# Antibody Fv variants against a Burkholderia bacteriophage protein

The starting design was an antibody Fv that sat against the helices of a bacteriophage protein from Burkholderia, mainly through its heavy-chain loops.

Target: MLTRDYVERELSHIQRMVAMLESDSGTKAYLPGAARVSCPSYWRGRIEALLSTPDMPRHARKISETLLVKIDGMEARFAARASARR

Starting design: VH: EVQLVESGGGLVQPGRSLRLSCTASGFTIIYKYLSWVRQAPGKGLEWVAEIFGYGNVTHTEYAESVKGRFTISRDDSKSIVYLQMNSLRTEDTALYYCTRGDVSSFGNIDDYIDYMDVWGKGTTVTVSS VL: DIQMTQSPSSVSASVGDRVTITCRASQSISNYLNWYQQKPGKAPKLLIYAASSLQSGVPSRFSGSGSGTDFTLTISSLQPEDFASYFCQQLGSDSLTFGGGTKVEME

The two are predicted to dock like this:
């Protein structure tokens, strides 16, 4: 596999960044220098890449799946805010 | 109130098929892990199958003892999880529980939490000549 | 599949006794182990998750310890409501194996 160490380190990093996006929703998402990493879709892409790893451990797969659920929730809230502003 | 209610159990001959249903209320099964766990009379617990769905993606896992014979599936619009049991054997006789799993992590992969927090009362399957 | 060896299969004990139940996994499962209590005719109830964390509402006389392959559930002072069966469950693989169970009976 990609080393087990890499998968676990990457997933831990992604978890921390998604947690930051959840807690700081709305304000940091527009910063120019951090625009890519402030987008939930960027982290979705990295999670999906990780899920393509052969022989992914069960815990890593399930954590990745829960992160995708969180990202869906953030994107739904952003869409709802955009509609409400009209 | 969060509930799981199993149904579809009964008496069936070996080699035949049966479909169990698990109806969920008080929560959406979308984004949740749902499992079947069985318990033969006077015996311990045996995990059977797990299902998770996200968008159009579905992930399932099966115990080795049921692979190729049982299929777990779900109907999100009805909030039902199914267990299709084919080629039944006498050793499949058990009380079948439906369960909901919860999974979380607190910023570190080592803080991974996975457990079955909601259980139904079960439905009995008896496989006998 | 990861095999779980749970011991003892039964224990006779009195109210106030310290009861110790062990589970051994055939390979390392880190701390991915849960303990459940099951009373006759009832569904299992979660006691301990992540090897040592108490579920909400579970009395502090229950404790879990261990990591890797060797895990222990301890009841520090047995109460009348603790006579039940106890099961460990490993979650370290795609197959979620339970231990064989331990029946705690009144002596």
């Amino acid at each position: 596999m990609l080393t087990r160490d890499y998968v676990e380190r990457e997933l831990s990093h992604i978890q921390r960044m998604v947690a930051m996006l959840e807690s700081d929703s709305g304000t940091k998402a527009y910063l120019p220098g951090a625009a890519r990493v402030s987008c939930p879709s960027y982290w979705r892409g990295r999670i999906e890449a990780l899920l393509s790893t052969p022989d992914m451990p069960r815990h890593a797969r399930k954590i990745s799946e829960t992160l995708l659920v969180k990202i869906d929730g953030m994107e739904a809230r952003f869409a709802a805010r955009a509609s409400a502003r009209r | 109130e969060v509930q799981l209610v199993e149904s579809g159990g009964g008496l069936v001959q070996p080699g035949r098929s049966l479909r169990l249903s698990c109806t969920a209320s008080g929560f959406t099964i979308i984004y949740k892990y749902l499992s079947w766990v069985r318990q033969a009379p006077g015996k311990g617990l045996e995990w059977v199958a797990e299902i998770f769905g996200y968008g159009n993606v579905t992930h399932t896992e099966y115990a080795e003892s049921v692979k190729g014979r049982f299929t777990i599936s779900r109907d999100d619009s009805k909030s039902i999880v199914y267990l299709q049991m084919n080629s039944l054997r006498t050793e499949d006789t058990a009380l079948y529980y439906c369960t909901r799993g919860d999974v979380s992590s607190f910023g570190n992969i080592d803080d991974y939490i996975d457990y079955m927090d909601v259980w139904g009362k079960g439905t009995t399957v008896t496989v006998s000549s | 599949d990861i095999q779980m060896t749970q011991s003892p299969s039964s224990v006779s004990a009195s109210v106030g006794d310290r009861v110790t139940i062990t589970c051994r996994a055939s390979q390392s499962i880190s701390n991915y182990l849960n303990w459940y209590q099951q009373k006759p005719g009832k569904a299992p109830k979660l006691l301990i998750y992540a090897a040592s964390s108490l579920q909400s509402g579970v009395p502090s006389r229950f404790s879990g310890s261990g990591s890797g392959t060797d895990f222990t559930l301890t009841i520090s002072s047995l109460q009348p409501e603790d006579f039940a069966s106890y099961f460990c469950q490993q979650l370290g693989s795609d197959s979620l194996t339970f231990g064989g169970g331990t029946k705690v009976e009144m002596e």

Numbering is sequential along each chain, not an antibody scheme. CDR-H1 and CDR-H2 lay along the target from Arg58 to Asp72. CDR-H3 covered target His59, Lys62 and Ile63 and reached Glu8 and Gln15, while the light chain touched target Arg58 and His59. All structures and changes in binding here were computed, and none was measured.

## Steps

1. Heavy Y54G removed a CDR-H2 side chain that hydrogen-bonded to target Arg44 and packed against Leu68. Predicted binding was about unchanged, and the start remained the working design. The glycine made no steady contact, but heavy Val57 settled against target Leu68, perhaps compensating.

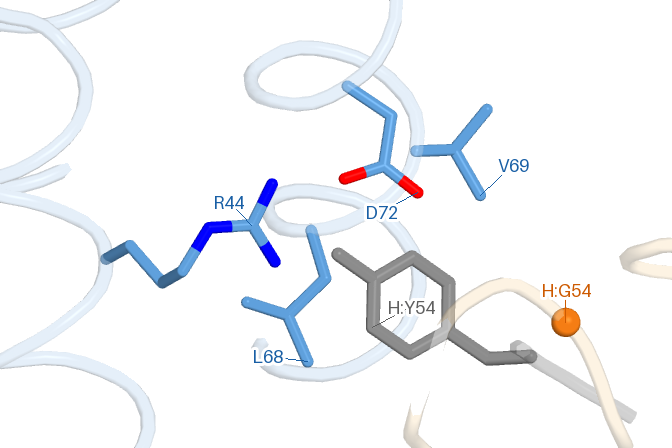
Heavy Y54G near target Arg44, Leu68, Val69 and Asp72, with the old side chain gray, the new orange and the target blue. Each close-up shows one of several predicted models, with close polar atoms joined by dashes; the description keeps to bonds found in a majority of the models.

2. Heavy Y54G + I109V + Y112S repeated that mutation and shortened two CDR-H3 residues: Ile109, which touched target Glu8, His59 and Ile63, and Tyr112, which touched target His59, Lys62 and Ile63. The variant scored below the working design and could not be placed reliably. Since Y54G alone was neutral, reduced CDR-H3 packing was the likely cost.

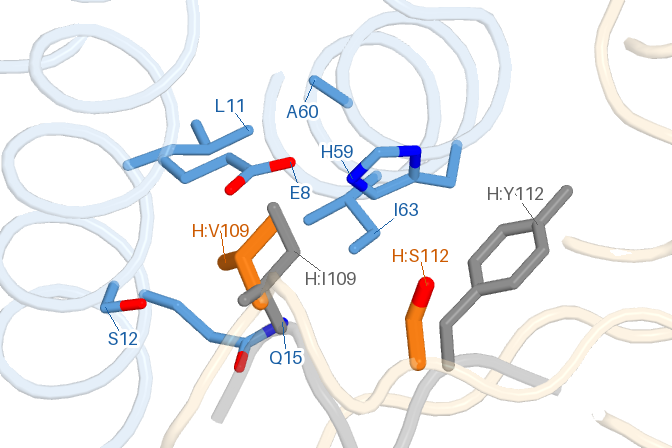
Heavy I109V + Y112S near target Glu8, His59 and Ile63.

3. Heavy S105A + I109N + Y112W changed the same CDR-H3 pair along with Ser105, which hydrogen-bonded to target Gln15 and touched Ile63. This was predicted to weaken binding greatly. No dependable pose emerged. A polar asparagine or bulky tryptophan may have suited the patch around target Ile63 poorly, but the effects were not separated.

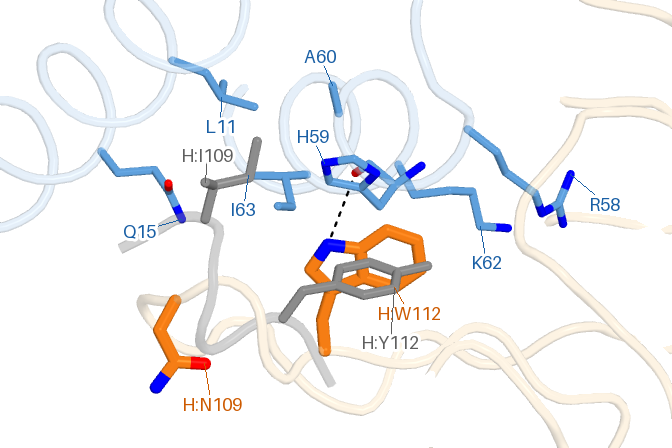
Heavy I109N + Y112W near target His59, Lys62 and Ile63.

4. Heavy Y33E replaced a CDR-H1 tyrosine that lay against target Lys62 and hydrogen-bonded to Glu65. The predicted effect was strongly negative. The pose was uncertain, but glutamate probably sacrificed the ring's packing and brought a like charge toward target Glu65.

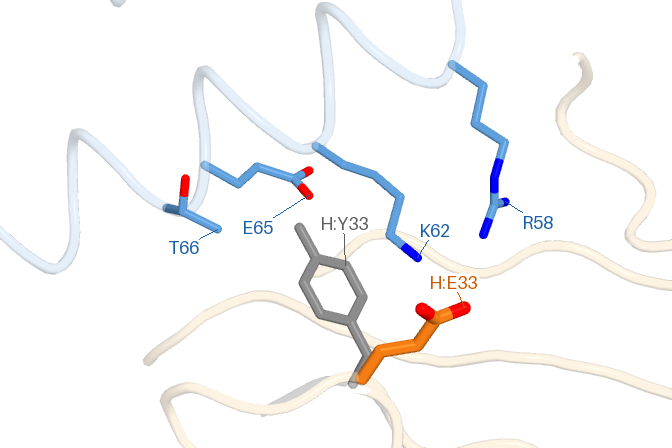
Heavy Y33E, laid onto the earlier pose, near target Lys62 and Glu65.

5. Heavy Y31R replaced another CDR-H1 tyrosine, which touched target Val69 and hydrogen-bonded to Asp72. The mutation was computed to be unfavorable and left no trustworthy pose. Arginine could in principle pair with the aspartate, but its charge may have fitted poorly beside the valine.

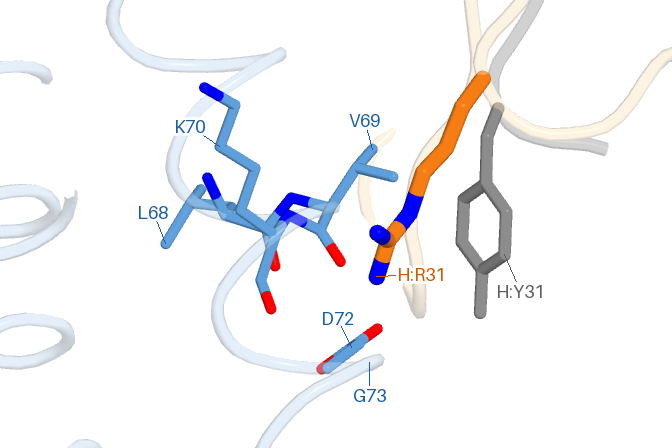
Heavy Y31R, laid onto the earlier pose, near target Val69, Lys70 and Asp72.

6. Light G92Y added a side chain at a CDR-L3 position with no steady target contact. The variant was predicted to bind more tightly and became the working design. The tyrosine hydrogen-bonded to target Arg4, and the backbone of light Leu91 gained a hydrogen bond to target Arg58. Fuller use of the light chain likely explained the gain.

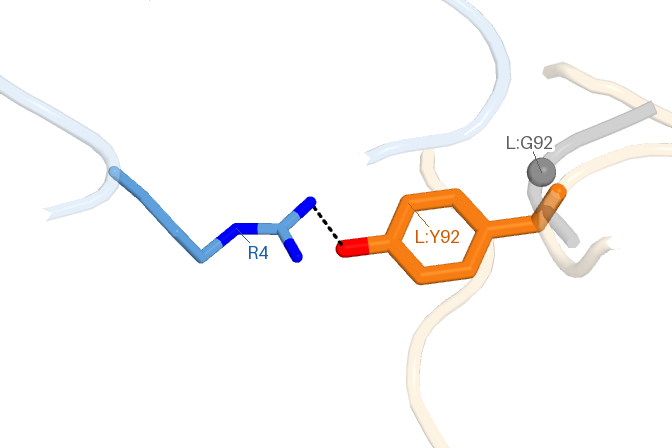
Light G92Y near target Arg4.

7. Heavy Y112Q + light D94P replaced the ring resting on target His59 and Ile63, and a CDR-L3 aspartate that formed salt bridges with target Arg58 and Arg61. The pair was predicted to weaken binding. Its contacts could not be assigned with confidence; losing aromatic packing, charge pairing or both could have been responsible.

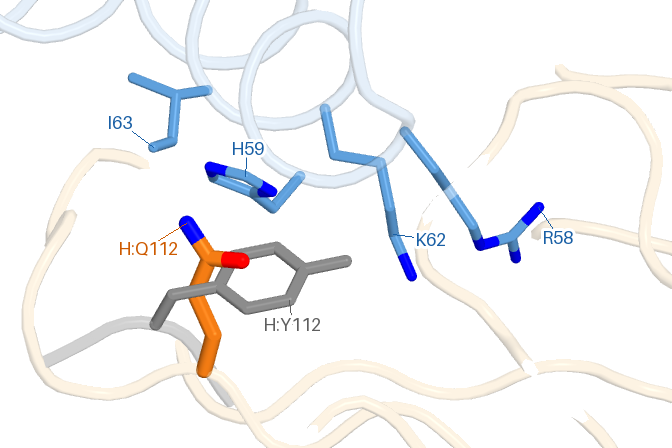
Heavy Y112Q near target Arg58, His59, Lys62 and Ile63.

8. Heavy Y31G + heavy Y54V + light L91Y altered three loops. Heavy Tyr31 had contacted target Val69 and Asp72, heavy Tyr54 now lay on target Leu68 and Asp72, and the light Leu91 backbone bonded to target Arg58. The combination scored above the working design and replaced it. Heavy Val54 packed against target Val69 and Asp72, while heavy Gly31 and light Tyr91 only grazed the target. Heavy Phe52, Val57 and Val103 gained packing on target Val69, Leu68 and Thr66, respectively, although heavy Ile109 lost a backbone hydrogen bond to target Gln15. Smaller side chains may have let the loops sit closer, but no single mutation could be credited.

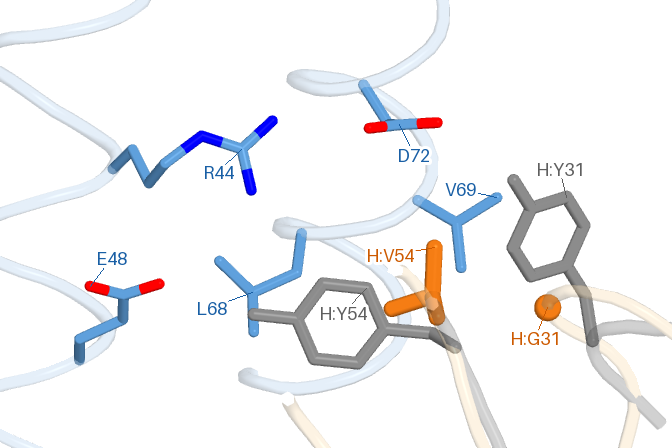
Heavy Y31G + Y54V near target Leu68, Val69 and Asp72.

9. Heavy V103Y + D114L changed a CDR-H3 valine touching target Lys62 and Thr66, and an aspartate salt-bridged to target Arg58 and Lys62. The result was computed to be highly unfavorable. The tyrosine kept the packing and added hydrogen bonds to target His59 and the Ile63 backbone, but the leucine hardly reached Lys62. Heavy Glu50 also lost its bridge to target Arg58, and heavy Tyr33 and Ser105 lost hydrogen bonds. These losses probably outweighed the new contacts.

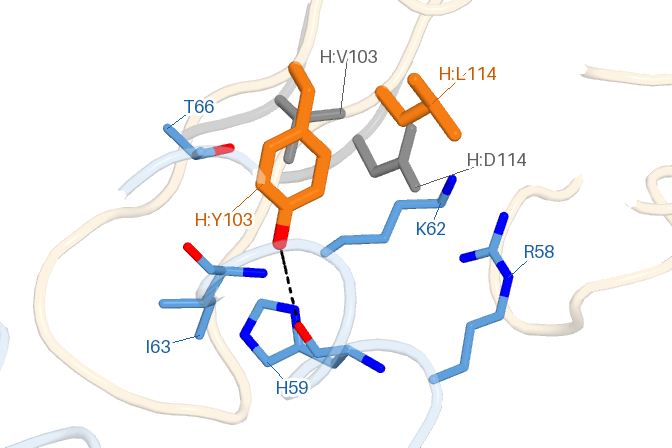
Heavy V103Y + D114L near target Arg58, His59, Lys62, Ile63 and Thr66.

10. Heavy E50Q + heavy G107T + light Y91F neutralized a CDR-H2 glutamate paired with target Arg58 and Lys62, and changed two residues that only brushed target Gln15 and Arg58, respectively. The variant was predicted to bind more weakly. Heavy Gln50 made a hydrogen bond to target Lys62 in place of the salt bridges. New hydrogen bonds elsewhere to target Gln15 and Arg58 apparently did not make up for the missing charge.

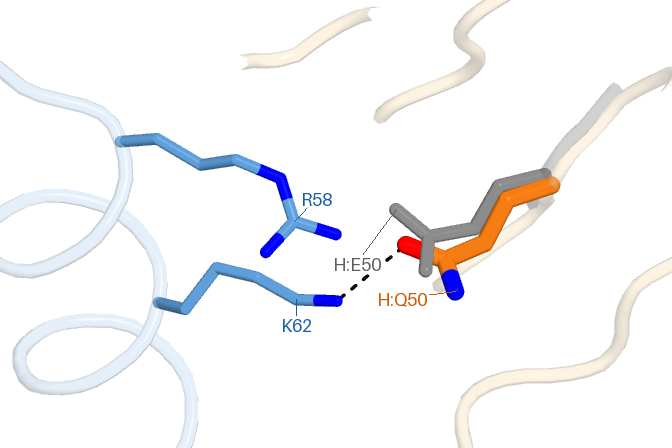
Heavy E50Q near target Arg58 and Lys62.

11. Heavy D114G removed only the CDR-H3 carboxylate that paired with target Arg58 and Lys62. The predicted effect was negative. Glycine made just a glancing contact with target Arg58, and this isolated change suggested that the salt bridges mattered.

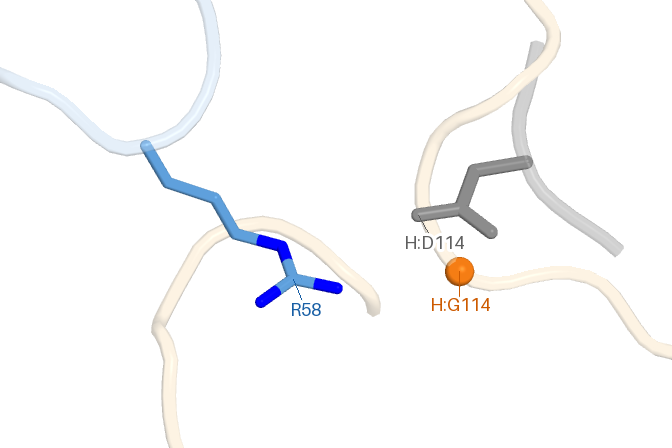
Heavy D114G near target Arg58, with the old binder laid onto the new pose.

12. Heavy Y112F took the hydroxyl off the ring lying against target His59, Lys62 and Ile63. It scored about level with the working design and was not kept. Phenylalanine held the same packing, suggesting that the hydroxyl was dispensable. Target Arg58 lost its salt bridge to light Asp94 but gained a bond to the light Ser93 backbone.

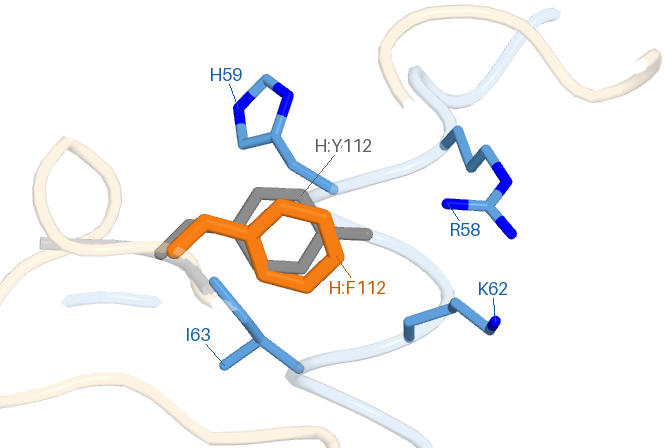
Heavy Y112F near target Arg58, His59, Lys62 and Ile63.

13. Heavy N108L + D114Y replaced a CDR-H3 asparagine that skimmed target Gln15 and the aspartate bridging target Arg58 and Lys62. The pair was computed to be unfavorable. Neither new side chain made much contact, although heavy Tyr112 gained a hydrogen bond to target Arg58. As with leucine and glycine at heavy position 114, the lost charge was the likely cause.

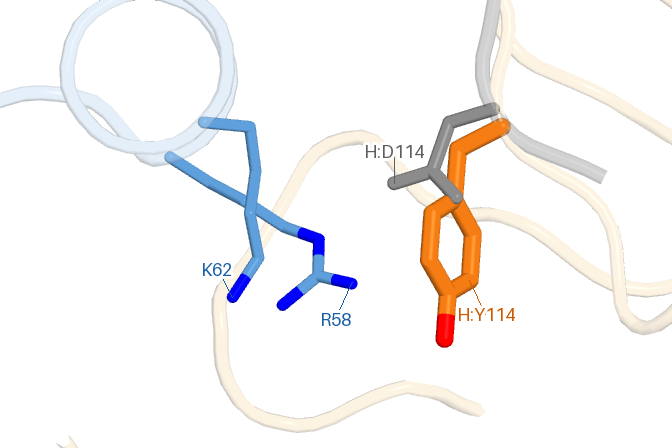
Heavy D114Y near target Arg58 and Lys62.

14. Heavy G107F + Y112F changed a CDR-H3 glycine in marginal contact with target Gln15 and the tyrosine on target His59, Lys62 and Ile63. Predicted binding hardly moved, so the working design stayed. Heavy Phe112 preserved the packing, and heavy Phe107 reached target Arg16 and Ala19. The contacts did not explain why this added nothing.

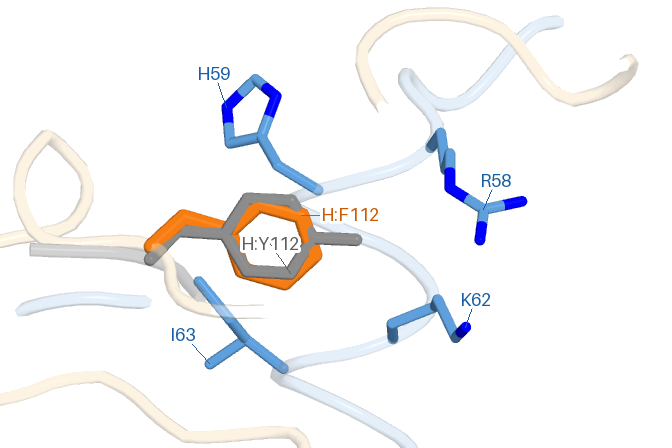
Heavy Y112F beside target Arg58, His59, Lys62 and Ile63.

15. Heavy V54I lengthened the CDR-H2 side chain resting on target Val69 and Asp72. The predicted effect was neutral, and valine was retained. Isoleucine also reached target Leu68, while light Asp94 lost its bridge to target Arg58. The site seemed to accept either branched side chain.

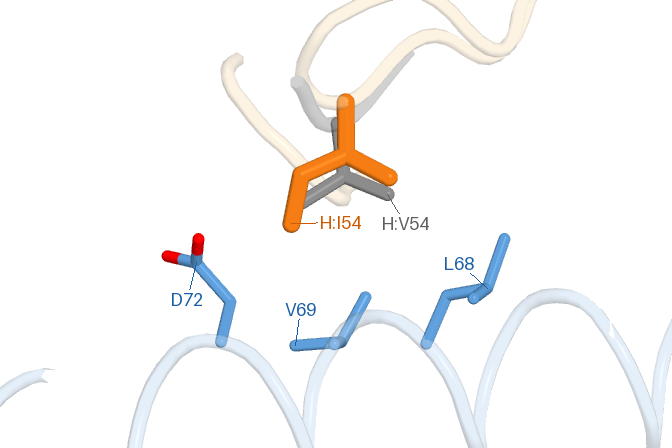
Heavy V54I near target Leu68, Val69 and Asp72.

16. Heavy V57Y + S105G changed a CDR-H2 valine touching target Leu68 and the CDR-H3 serine contacting target Gln15 and Ile63. The pair was predicted to strengthen binding and was kept. The tyrosine spread over target Leu51, Glu65 and Leu68 and hydrogen-bonded to Glu65. The backbones of heavy Gly105 and Gly107 bonded to target Gln15, and heavy Phe106 gained packing on target Ser12 and Gln15, while heavy Ile109 and Asp114 lost some packing. The larger ring, a more pliable CDR-H3 or both may have helped.

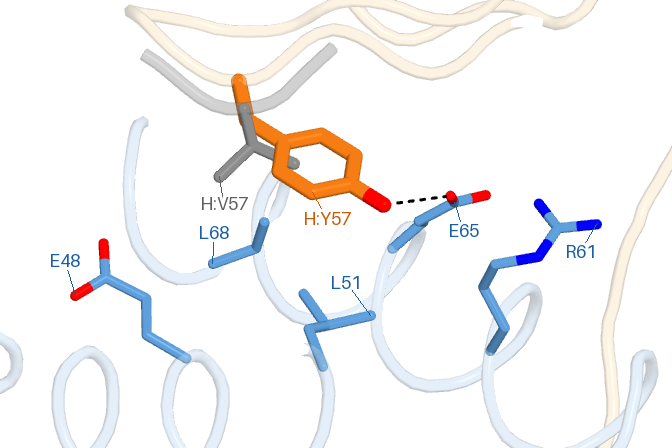
Heavy V57Y near target Leu51, Glu65 and Leu68.

## Final design

The best design came from step 16 and carried heavy Y31G + Y54V + V57Y + S105G and light L91Y + G92Y. It was predicted to bind far more tightly than the start, with moderate confidence in the modelled interface.

Final sequence: VH: EVQLVESGGGLVQPGRSLRLSCTASGFTIIGKYLSWVRQAPGKGLEWVAEIFGVGNYTHTEYAESVKGRFTISRDDSKSIVYLQMNSLRTEDTALYYCTRGDVSGFGNIDDYIDYMDVWGKGTTVTVSS VL: DIQMTQSPSSVSASVGDRVTITCRASQSISNYLNWYQQKPGKAPKLLIYAASSLQSGVPSRFSGSGSGTDFTLTISSLQPEDFASYFCQQYYSDSLTFGGGTKVEME

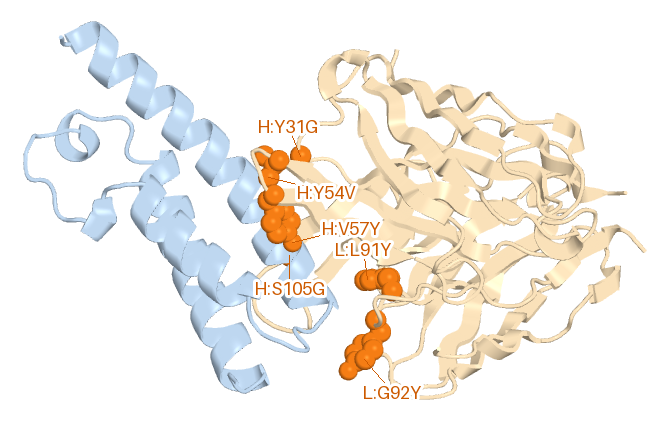
The final complex, with the target pale blue, the binder pale orange and side chains that differ from the start as orange spheres.

## What the target wants

The predictions favored acidic side chains facing target Arg58, Arg61 and Lys62. The evidence was clearest for heavy Asp114, since heavy Glu50 and light Asp94 were changed only in combinations. They also favored tyrosine at heavy 33, against target Lys62 and Glu65, and tyrosine or phenylalanine at heavy 112, over target His59, Lys62 and Ile63. Tyrosine was preferred to glycine at light 92, although its bond to target Arg4 was not among the final contacts.

Around target Glu65, Leu68 and Val69, the favored arrangement combined heavy Phe52 and Tyr57 with valine or isoleucine at heavy 54. Glycines at heavy 31 and 105 belonged to favorable combinations, the latter meeting target Gln15 through its backbone.

The predictions argued against glutamate at heavy 33, arginine at heavy 31, and combinations placing serine, glutamine or tryptophan at heavy 112. They also disfavored every variant that removed an acid paired with target Arg58, even when new hydrogen bonds appeared.